Interviewer: A phenylalanine on one helix stands out at this site on the target, a bacterial UspA domain-containing protein. The binder is a 68-residue minibinder with two helices joined by a loop.

Target: MAEEKILLPYNFTGNDQKALNFVIRTFAPRKKEVEIILFNAFTQPPQIETTRSTVMQKLQSNINFVQQKIKEQEKDLKAAKEILIQSGFPEANIRIVFRPRSKDIASEIVDLAAGEGSTVIVLNRKPGRVSRFFIGSTFIKVVLGAADRTVCVAS

Starting binder: MKFEKKFSSKEEKKKKKKKEAKIMKLAAKSQKALDKIKKAKSKDGGVDWQEPLDEYIKFTKKIVKLAK

Backbone model:
């Protein structure tokens, strides 16, 4: 009955594969005993109601393109699920949560982990993009908000 | 009861021009971010346009707020 419930936030960077590989390696002997949530809270583009300006018409056209990019992110989550299935994790134990963001991403991660009873949160880092100011980073906020959970950083 | 004067209309036209200039500046920034999205490539199973996507949405939200 001791199941690990893994929350894997997907940031759509080159480092998502490292986090995915970490989960595959670490839980390989226990694939049937874990549940996995692939999570992203996407930023919604604004609604443009009525416009007669050329600038606003261009913005509306560009919003359609951006909405298509958000749909591609959901497809990438489905591809990550397929990789987990092919690695032997049961499909019934893998969920995708893809929804609009209403707060900062660290709060979204902490709140979802609490609501789903996640025991492990697997984060990744974006190499070469690390600010010289780490204070207030998503990692720190998640660690501080996830007191009773294991937080892993895949690098 | 407040008095409305022709100077108020003149000041309103001046504010509108300044607002439009600000919108055009933000639109240029928004387009720059969009161009990065269109040029982005993925080689390692991820995408490198997440940051430009967030920038595009940020600047576009500012434009919408100003245009109200």
């Amino acid at each position: 009955m001791a199941e690990e419930k893994i929350l894997l936030p997907y940031n759509f960077t080159g480092n998502d594969q490292k986090a995915l590989n970490f989960v595959i390696r670490t839980f390989a002997p226990r694939k049937k005993e874990v549940e996995i949530i692939l999570f992203n809270a996407f930023t919604q583009p604004p609604q443009i109601e009525t416009t007669r300006s050329t600038v606003m018409q261009k913005l509306q056209s560009n919003i359609n393109f951006v909405q298509q990019k958000i749909k591609e992110q959901e497809k990438d989550l489905k591809a990550a699920k397929e990789i987990l299935i092919q690695s032997g994790f049961p499909e019934a134990n893998i969920r995708i949560v893809f929804r609009p963001r209403s707060k900062d991403i660290a709060s979204e991660i902490v709140d979802l982990a609490a609501g789903e009873g996640s025991t492990v949160i697997v984060l990744n880092r974006k190499p070469g993009r690390v600010s010289r100011f780490f204070i207030g980073s998503t990692f720190i906020k998640v660690v501080l908000g996830a007191a009773d959970r294991t937080v892993c950083v895949a690098s | 009861m407040k008095f409305e004067k022709k100077f108020s209309s003149k000041e309103e036209k001046k504010k509108k021009k300044k607002k439009e200039a600000k919108i055009m500046k933000l639109a240029a920034k928004s387009q720059k971010a969009l161009d990065k999205i269109k040029k982005a490539k993925s080689k390692d199973g991820g995408v490198d346009w997440q940051e430009p996507l967030d920038e595009y949405i940020k600047f576009t939200k500012k434009i919408v707020k100003l245009a109200k």

Designer: Every structure and binding outcome here is computed, not measured.

Interviewer: The first round makes A27H and Q31Y in the binder's first helix. A27 grazes target V55, and Q31 hydrogen-bonds to target N62. Would you keep the variant or drop it?

Designer: Either way; predicted binding doesn't shift, so the starting design remains the running best. Histidine still only grazes V55, tyrosine finds no lasting partner, and binder Y56 loses its hydrogen bond to the backbone of target L59. The bond to N62 seems dispensable.

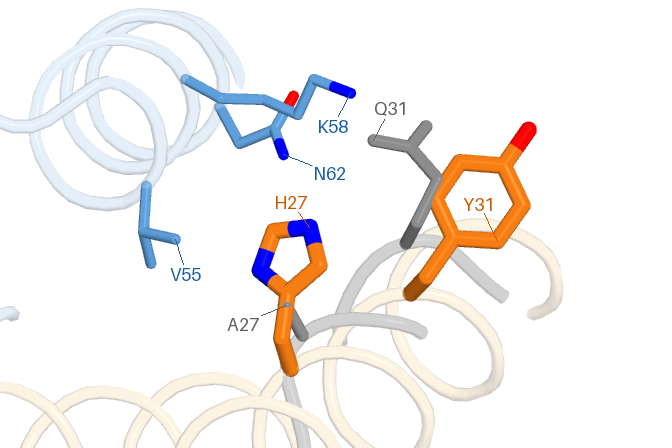
Q31Y and A27H near target V55, K58 and N62, with old side chains gray, new ones orange and target residues blue. Each close-up shows one of several predicted models, with close polar atoms joined by dashes; a bond that most other predictions lack is treated as absent in the text.

Interviewer: Binder S30, in the first helix, brushes target L59, and loop residue G46 brushes target T13 and G14. Is the effect of S30L with G46E on affinity positive, negative or null?

Designer: Negative, by prediction. The variant can't be placed reliably on the target. Either larger side chain might crowd its surroundings, but there are no contacts to confirm that.

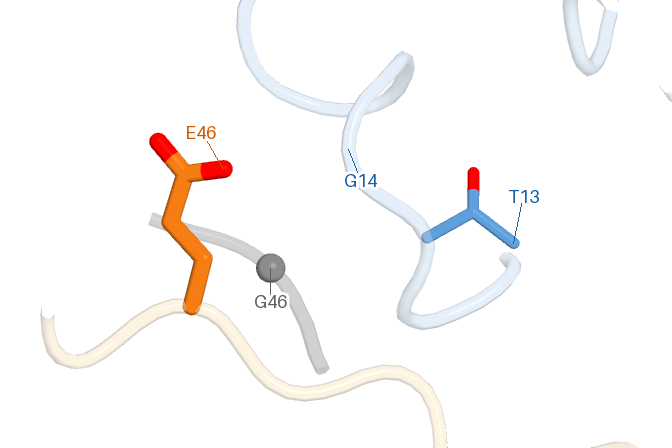
G46E overlaid on the earlier pose, near target T13 and G14.

Interviewer: What happens to binding with G46N and W49V? That is the same glycine, plus a second-helix tryptophan resting against target K69 and Q73.

Designer: Modelled binding is roughly unchanged. Asparagine skims target G14, N15 and P127, while valine makes no consistent contact. Binder G45 gains a backbone hydrogen bond with target G14, and binder I63 meets target M56, which may offset losing the ring.

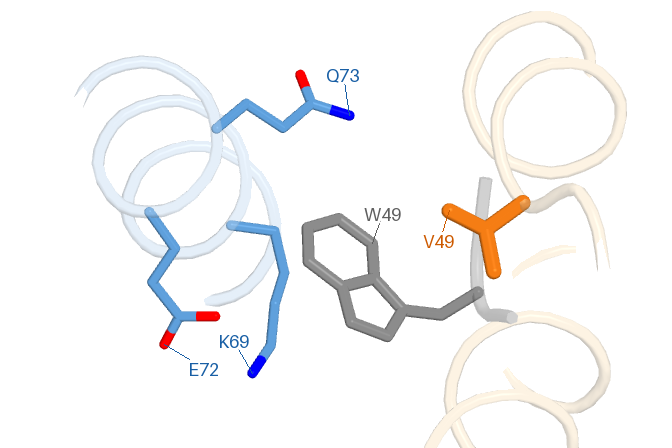
W49V with target K69, E72 and Q73.

Interviewer: Do K15I and I37A, both in the first helix, make a better or a worse binder? K15 has no stable target contact, whereas I37 lies against target F65 and K69.

Designer: Neither; it is predicted to stay comparable. Neither new residue holds the target, and the binder shifts. Its W49 leaves target K69, its Q50 loses a hydrogen bond to target Q73, and its Y56 switches from the backbone of target L59 to that of N62. The interface apparently adjusts to the smaller residue.

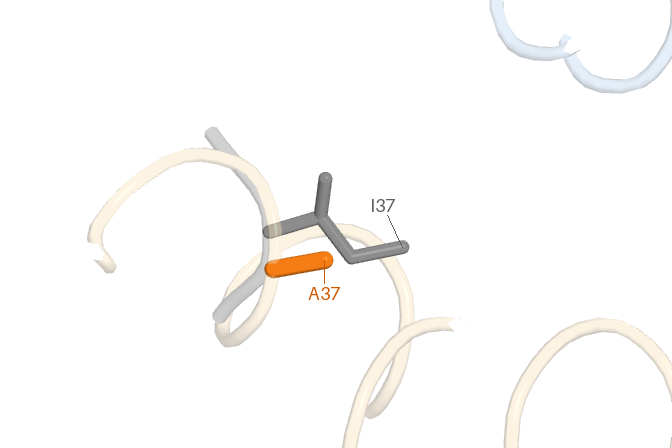
I37A, with the old binder overlaid on the new pose.

Interviewer: Binder L34, in the first helix, touches target N62 and F65, and E51, in the second, forms salt bridges with target K126 and R129. Should L34A with E51R bind worse than the running best?

Designer: No, it is expected to bind about the same. Alanine keeps only N62, and arginine hardly reaches R129. New contacts may compensate: binder Q31 and I63 meet target K58 and M56 respectively, and binder K38 hydrogen-bonds to N62.

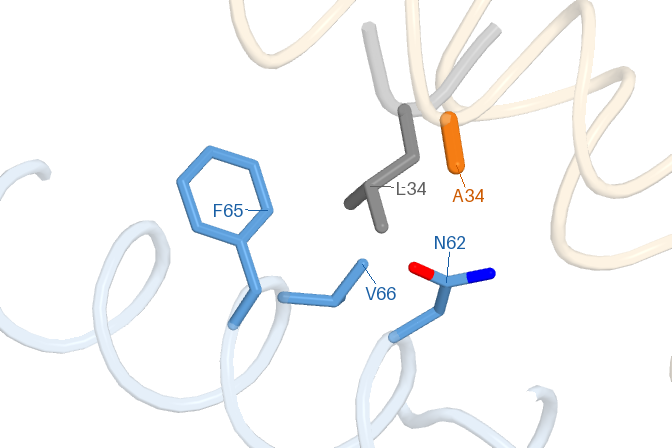
L34A with target N62, F65 and V66.

Interviewer: Will M24Q and K61Y let the binder engage more strongly? M24, in the first helix, rests on target V55, and K61, in the second, on target P46.

Designer: No, about as strongly in the prediction. Glutamine only brushes V55. Tyrosine covers target P45 and P46 and hydrogen-bonds to the backbone of target Q44. Aromatic rings suit proline surfaces, so a gain there may cancel a loss at V55.

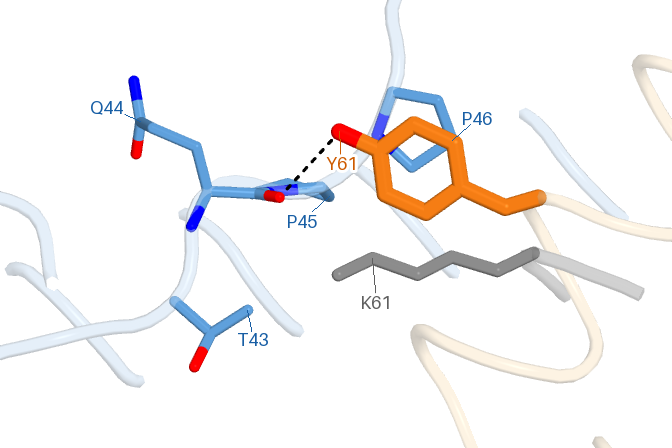
K61Y with target T43, Q44, P45 and P46.

Interviewer: Binder K38, in the first helix, leans on target F65, and L53, in the second, on target V66. Keep or drop K38E with L53V?

Designer: Drop it; predicted binding suffers, and no dependable arrangement emerges. Glutamate offers less hydrocarbon than lysine to lay against F65, and valine has less reach than leucine, so either could be responsible.

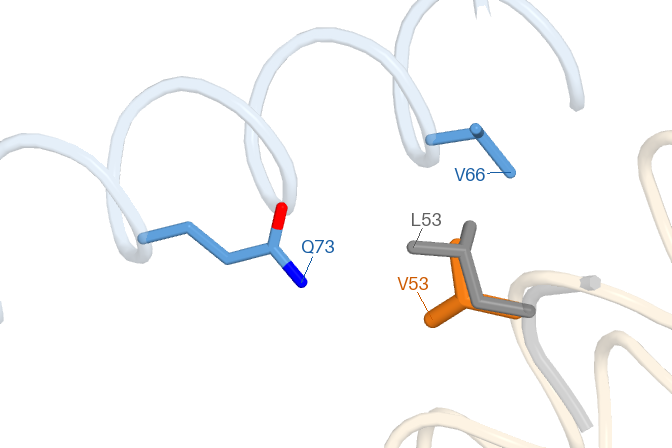
L53V overlaid on the earlier pose, near target V66 and Q73.

Interviewer: M24Y changes the methionine on target V55, and V47S changes a loop residue whose backbone hydrogen-bonds to that of target F12. Is their effect positive, negative or null?

Designer: Null, as computed. Tyrosine keeps the V55 contact, plausibly because its ring offers a similar nonpolar surface. Serine merely skims target T13. The F12 bond goes, as does binder Y56's bond to target L59, so neither appears essential.

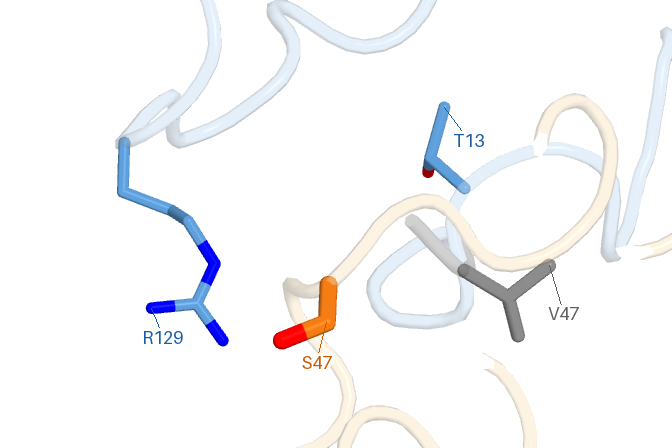
V47S near target T13 and R129, with the old binder overlaid on the new pose.

Interviewer: What happens with L34R and I57L? L34 touches target N62 and F65, while I57, in the second helix, nestles among target T43, Q44, P45 and V66.

Designer: Predicted binding gets weaker, with no trustworthy placement. A charge may be unwelcome beside F65, or leucine's different branching may fit poorly between the target's loop and helix.

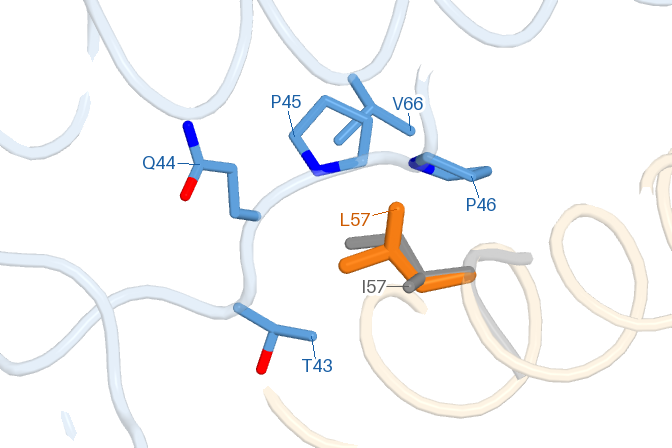
I57L with target T43, Q44, P45, P46 and V66.

Interviewer: E51Q and L53T alter the binder's salt bridges to target K126 and R129 and its contact with target V66. A better or a worse binder?

Designer: Neither; the prediction stays comparable. Neither replacement keeps a regular contact, which suggests that the originals contribute little. Salt bridges near water often add less than their charges imply.

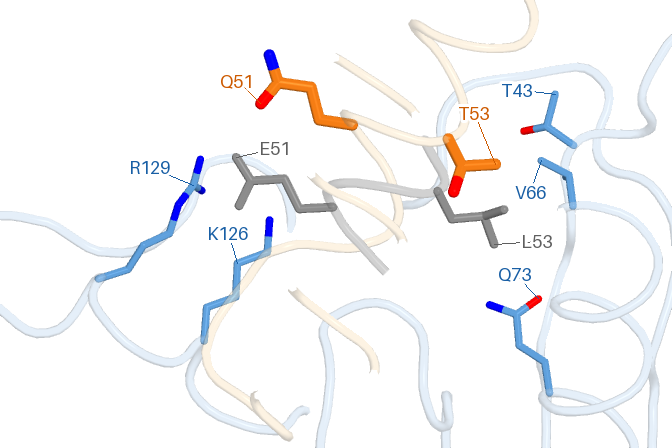
L53T and E51Q with target T43, V66, Q73, K126 and R129.

Interviewer: Should Q31W with K38M bind worse than the running best? Q31 bonds to target N62, and K38 lies along target F65.

Designer: Yes, it is predicted to bind worse, and its position is uncertain, so we still have the starting design. Tryptophan may be too bulky where tyrosine is tolerated. Alternatively, the lysine may matter, since both variants replacing it fare worse.

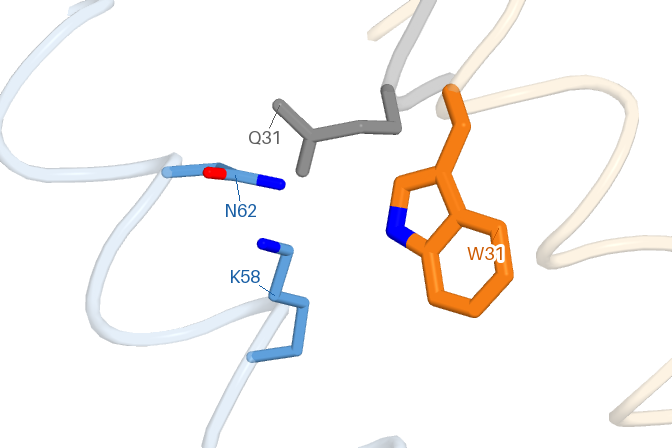
Q31W with target K58 and N62.

Interviewer: Will L53R and T60A, both in the second helix, let the binder engage more strongly? L53 touches target V66, and T60 touches target P46.

Designer: Yes, far more strongly by prediction, and this becomes the running best. Arginine keeps V66, reaches target I70 and hydrogen-bonds to target Q73. Alanine stays on P46, while binder Y56 loses its bond to target L59. Arginine probably suits this helix because its hydrocarbon stem covers nonpolar residues while its tip finds an amide. The smaller alanine may also ease the fit, so the credit belongs to the pair.

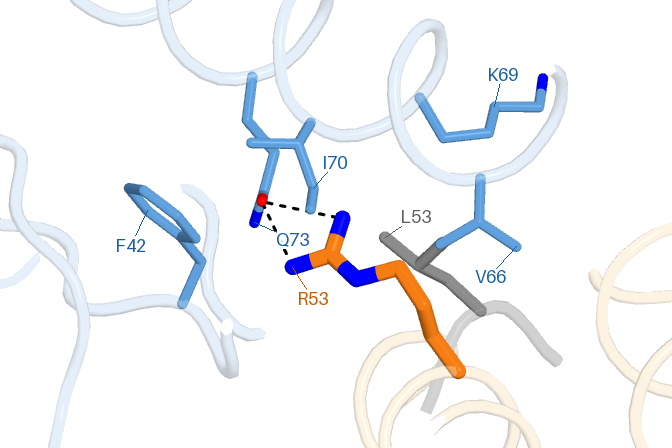
L53R with target F42, V66, K69, I70 and Q73.

Interviewer: On that new design, would you keep or drop D48W with I57T? Loop residue D48 grazes target F12, T13 and K126, and I57 still spans target T43, Q44, P45 and V66.

Designer: Drop it; modelled binding suffers. Tryptophan reaches target L123 and T138 and bonds to the backbone of target N124, but threonine retains only T43. Binder I37 loses target F65, and binder R53 loses target I70, although binder Q31 and Y56 gain hydrogen bonds. The lost nonpolar packing probably outweighs those gains.

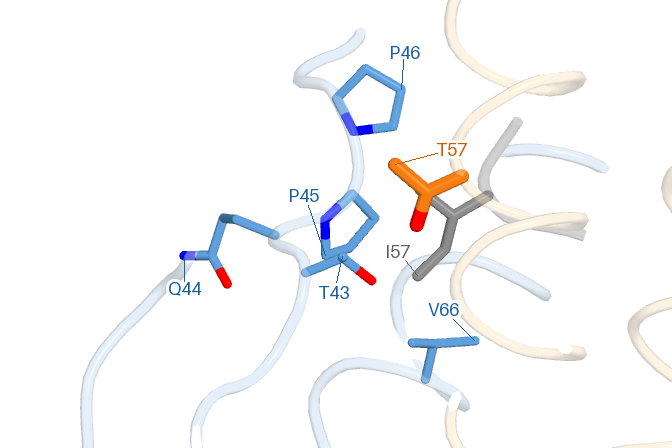
I57T with target T43, Q44, P45, P46 and V66.

Interviewer: Now D48W comes with A67W, near the end of the second helix, where alanine touches target M56. Positive, negative or null?

Designer: Null, in the prediction. Binder W48 lies against target F12 and T13, binder W67 against target S53 and M56, and binder E51 gains a salt bridge to target K126. These extra contacts bring no evident benefit. Since D48W is tolerated here, I57T is the likelier cause of the previous loss.

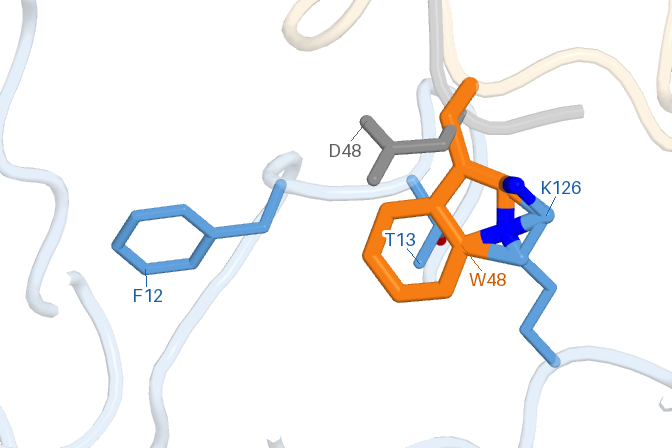
D48W with target F12, T13 and K126.

Interviewer: What happens if we go with L34I and W49Y? In the running best, L34 touches target N62 and F65, and W49 touches target Q73.

Designer: Predicted binding improves, and both mutations join the running best. Each keeps the same partners. Binder Q31 gains a hydrogen bond to target N62, binder Y56 regains its bond to target L59, and binder D48 settles on target T13, while binder D54 loses a salt bridge to target R101. The new shapes may seat the binder better, though neither mutation is isolated.

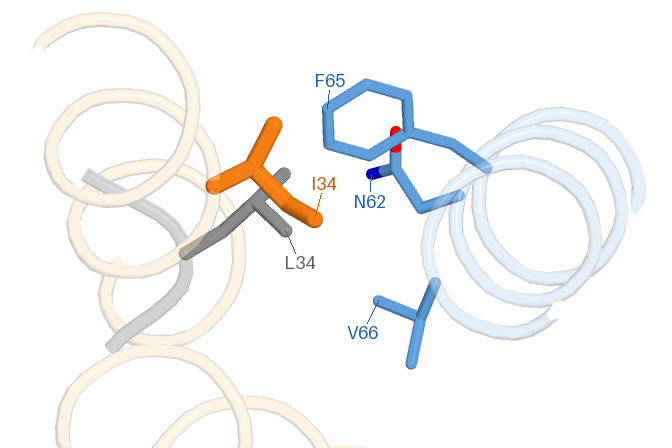
L34I with target N62, F65 and V66.

Interviewer: Do S42W and D54T make a better or a worse binder? Loop residue S42 has no lasting contact, and D54, in the second helix, hydrogen-bonds to target T43.

Designer: A worse one, as modelled. Tryptophan finds no partner, while threonine keeps the bond and also rests against T43. The binder shifts, its D44 meeting target P127 and its D48 leaving target T13. These contacts don't clearly explain the decline.

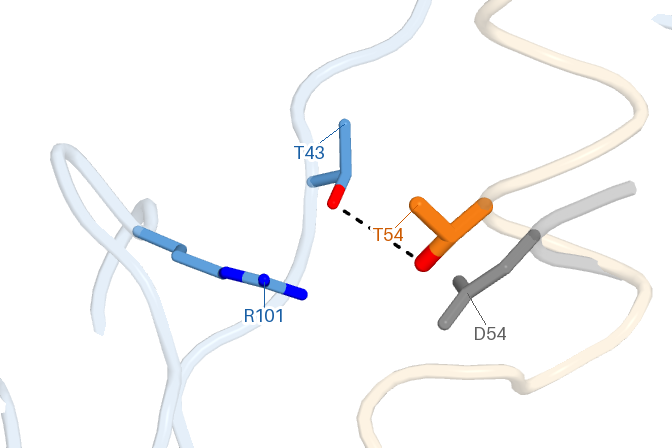
D54T with target T43 and R101.

Interviewer: Which design comes out best overall?

Designer: The one carrying L34I, W49Y, L53R and T60A. It is predicted to bind far better than the start, with a confidently modelled interface.

Final binder: MKFEKKFSSKEEKKKKKKKEAKIMKLAAKSQKAIDKIKKAKSKDGGVDYQEPRDEYIKFAKKIVKLAK

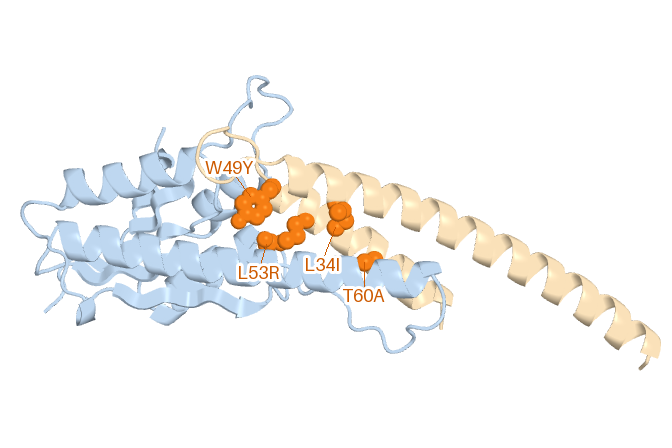
The final complex, with the target pale blue, the binder pale orange and side chains that differ from the start as orange spheres.

Interviewer: So what does this target want from a binder?

Designer: The predictions favor a second helix that bridges the target's helix and loop. Binder I57 spans both, and Y56 lies against target L59, N62, I63 and V66. They favor a long side chain with a polar tip at binder position 53, reaching target V66, I70 and Q73, paired with a small one at 60 against target P46. Binder K61 and V64 also cover that proline, and Y49 offers a ring to Q73.

On the first helix, they favor nonpolar I34 and I37 and the stem of K38 around target F65, although alanine is tolerated at 34 or 37. Binder E51's salt bridges look optional, and added tryptophans bring no predicted gain. Allowing for the paired mutations, the predictions argue against arginine at binder position 34 and against replacing binder K38 or I57.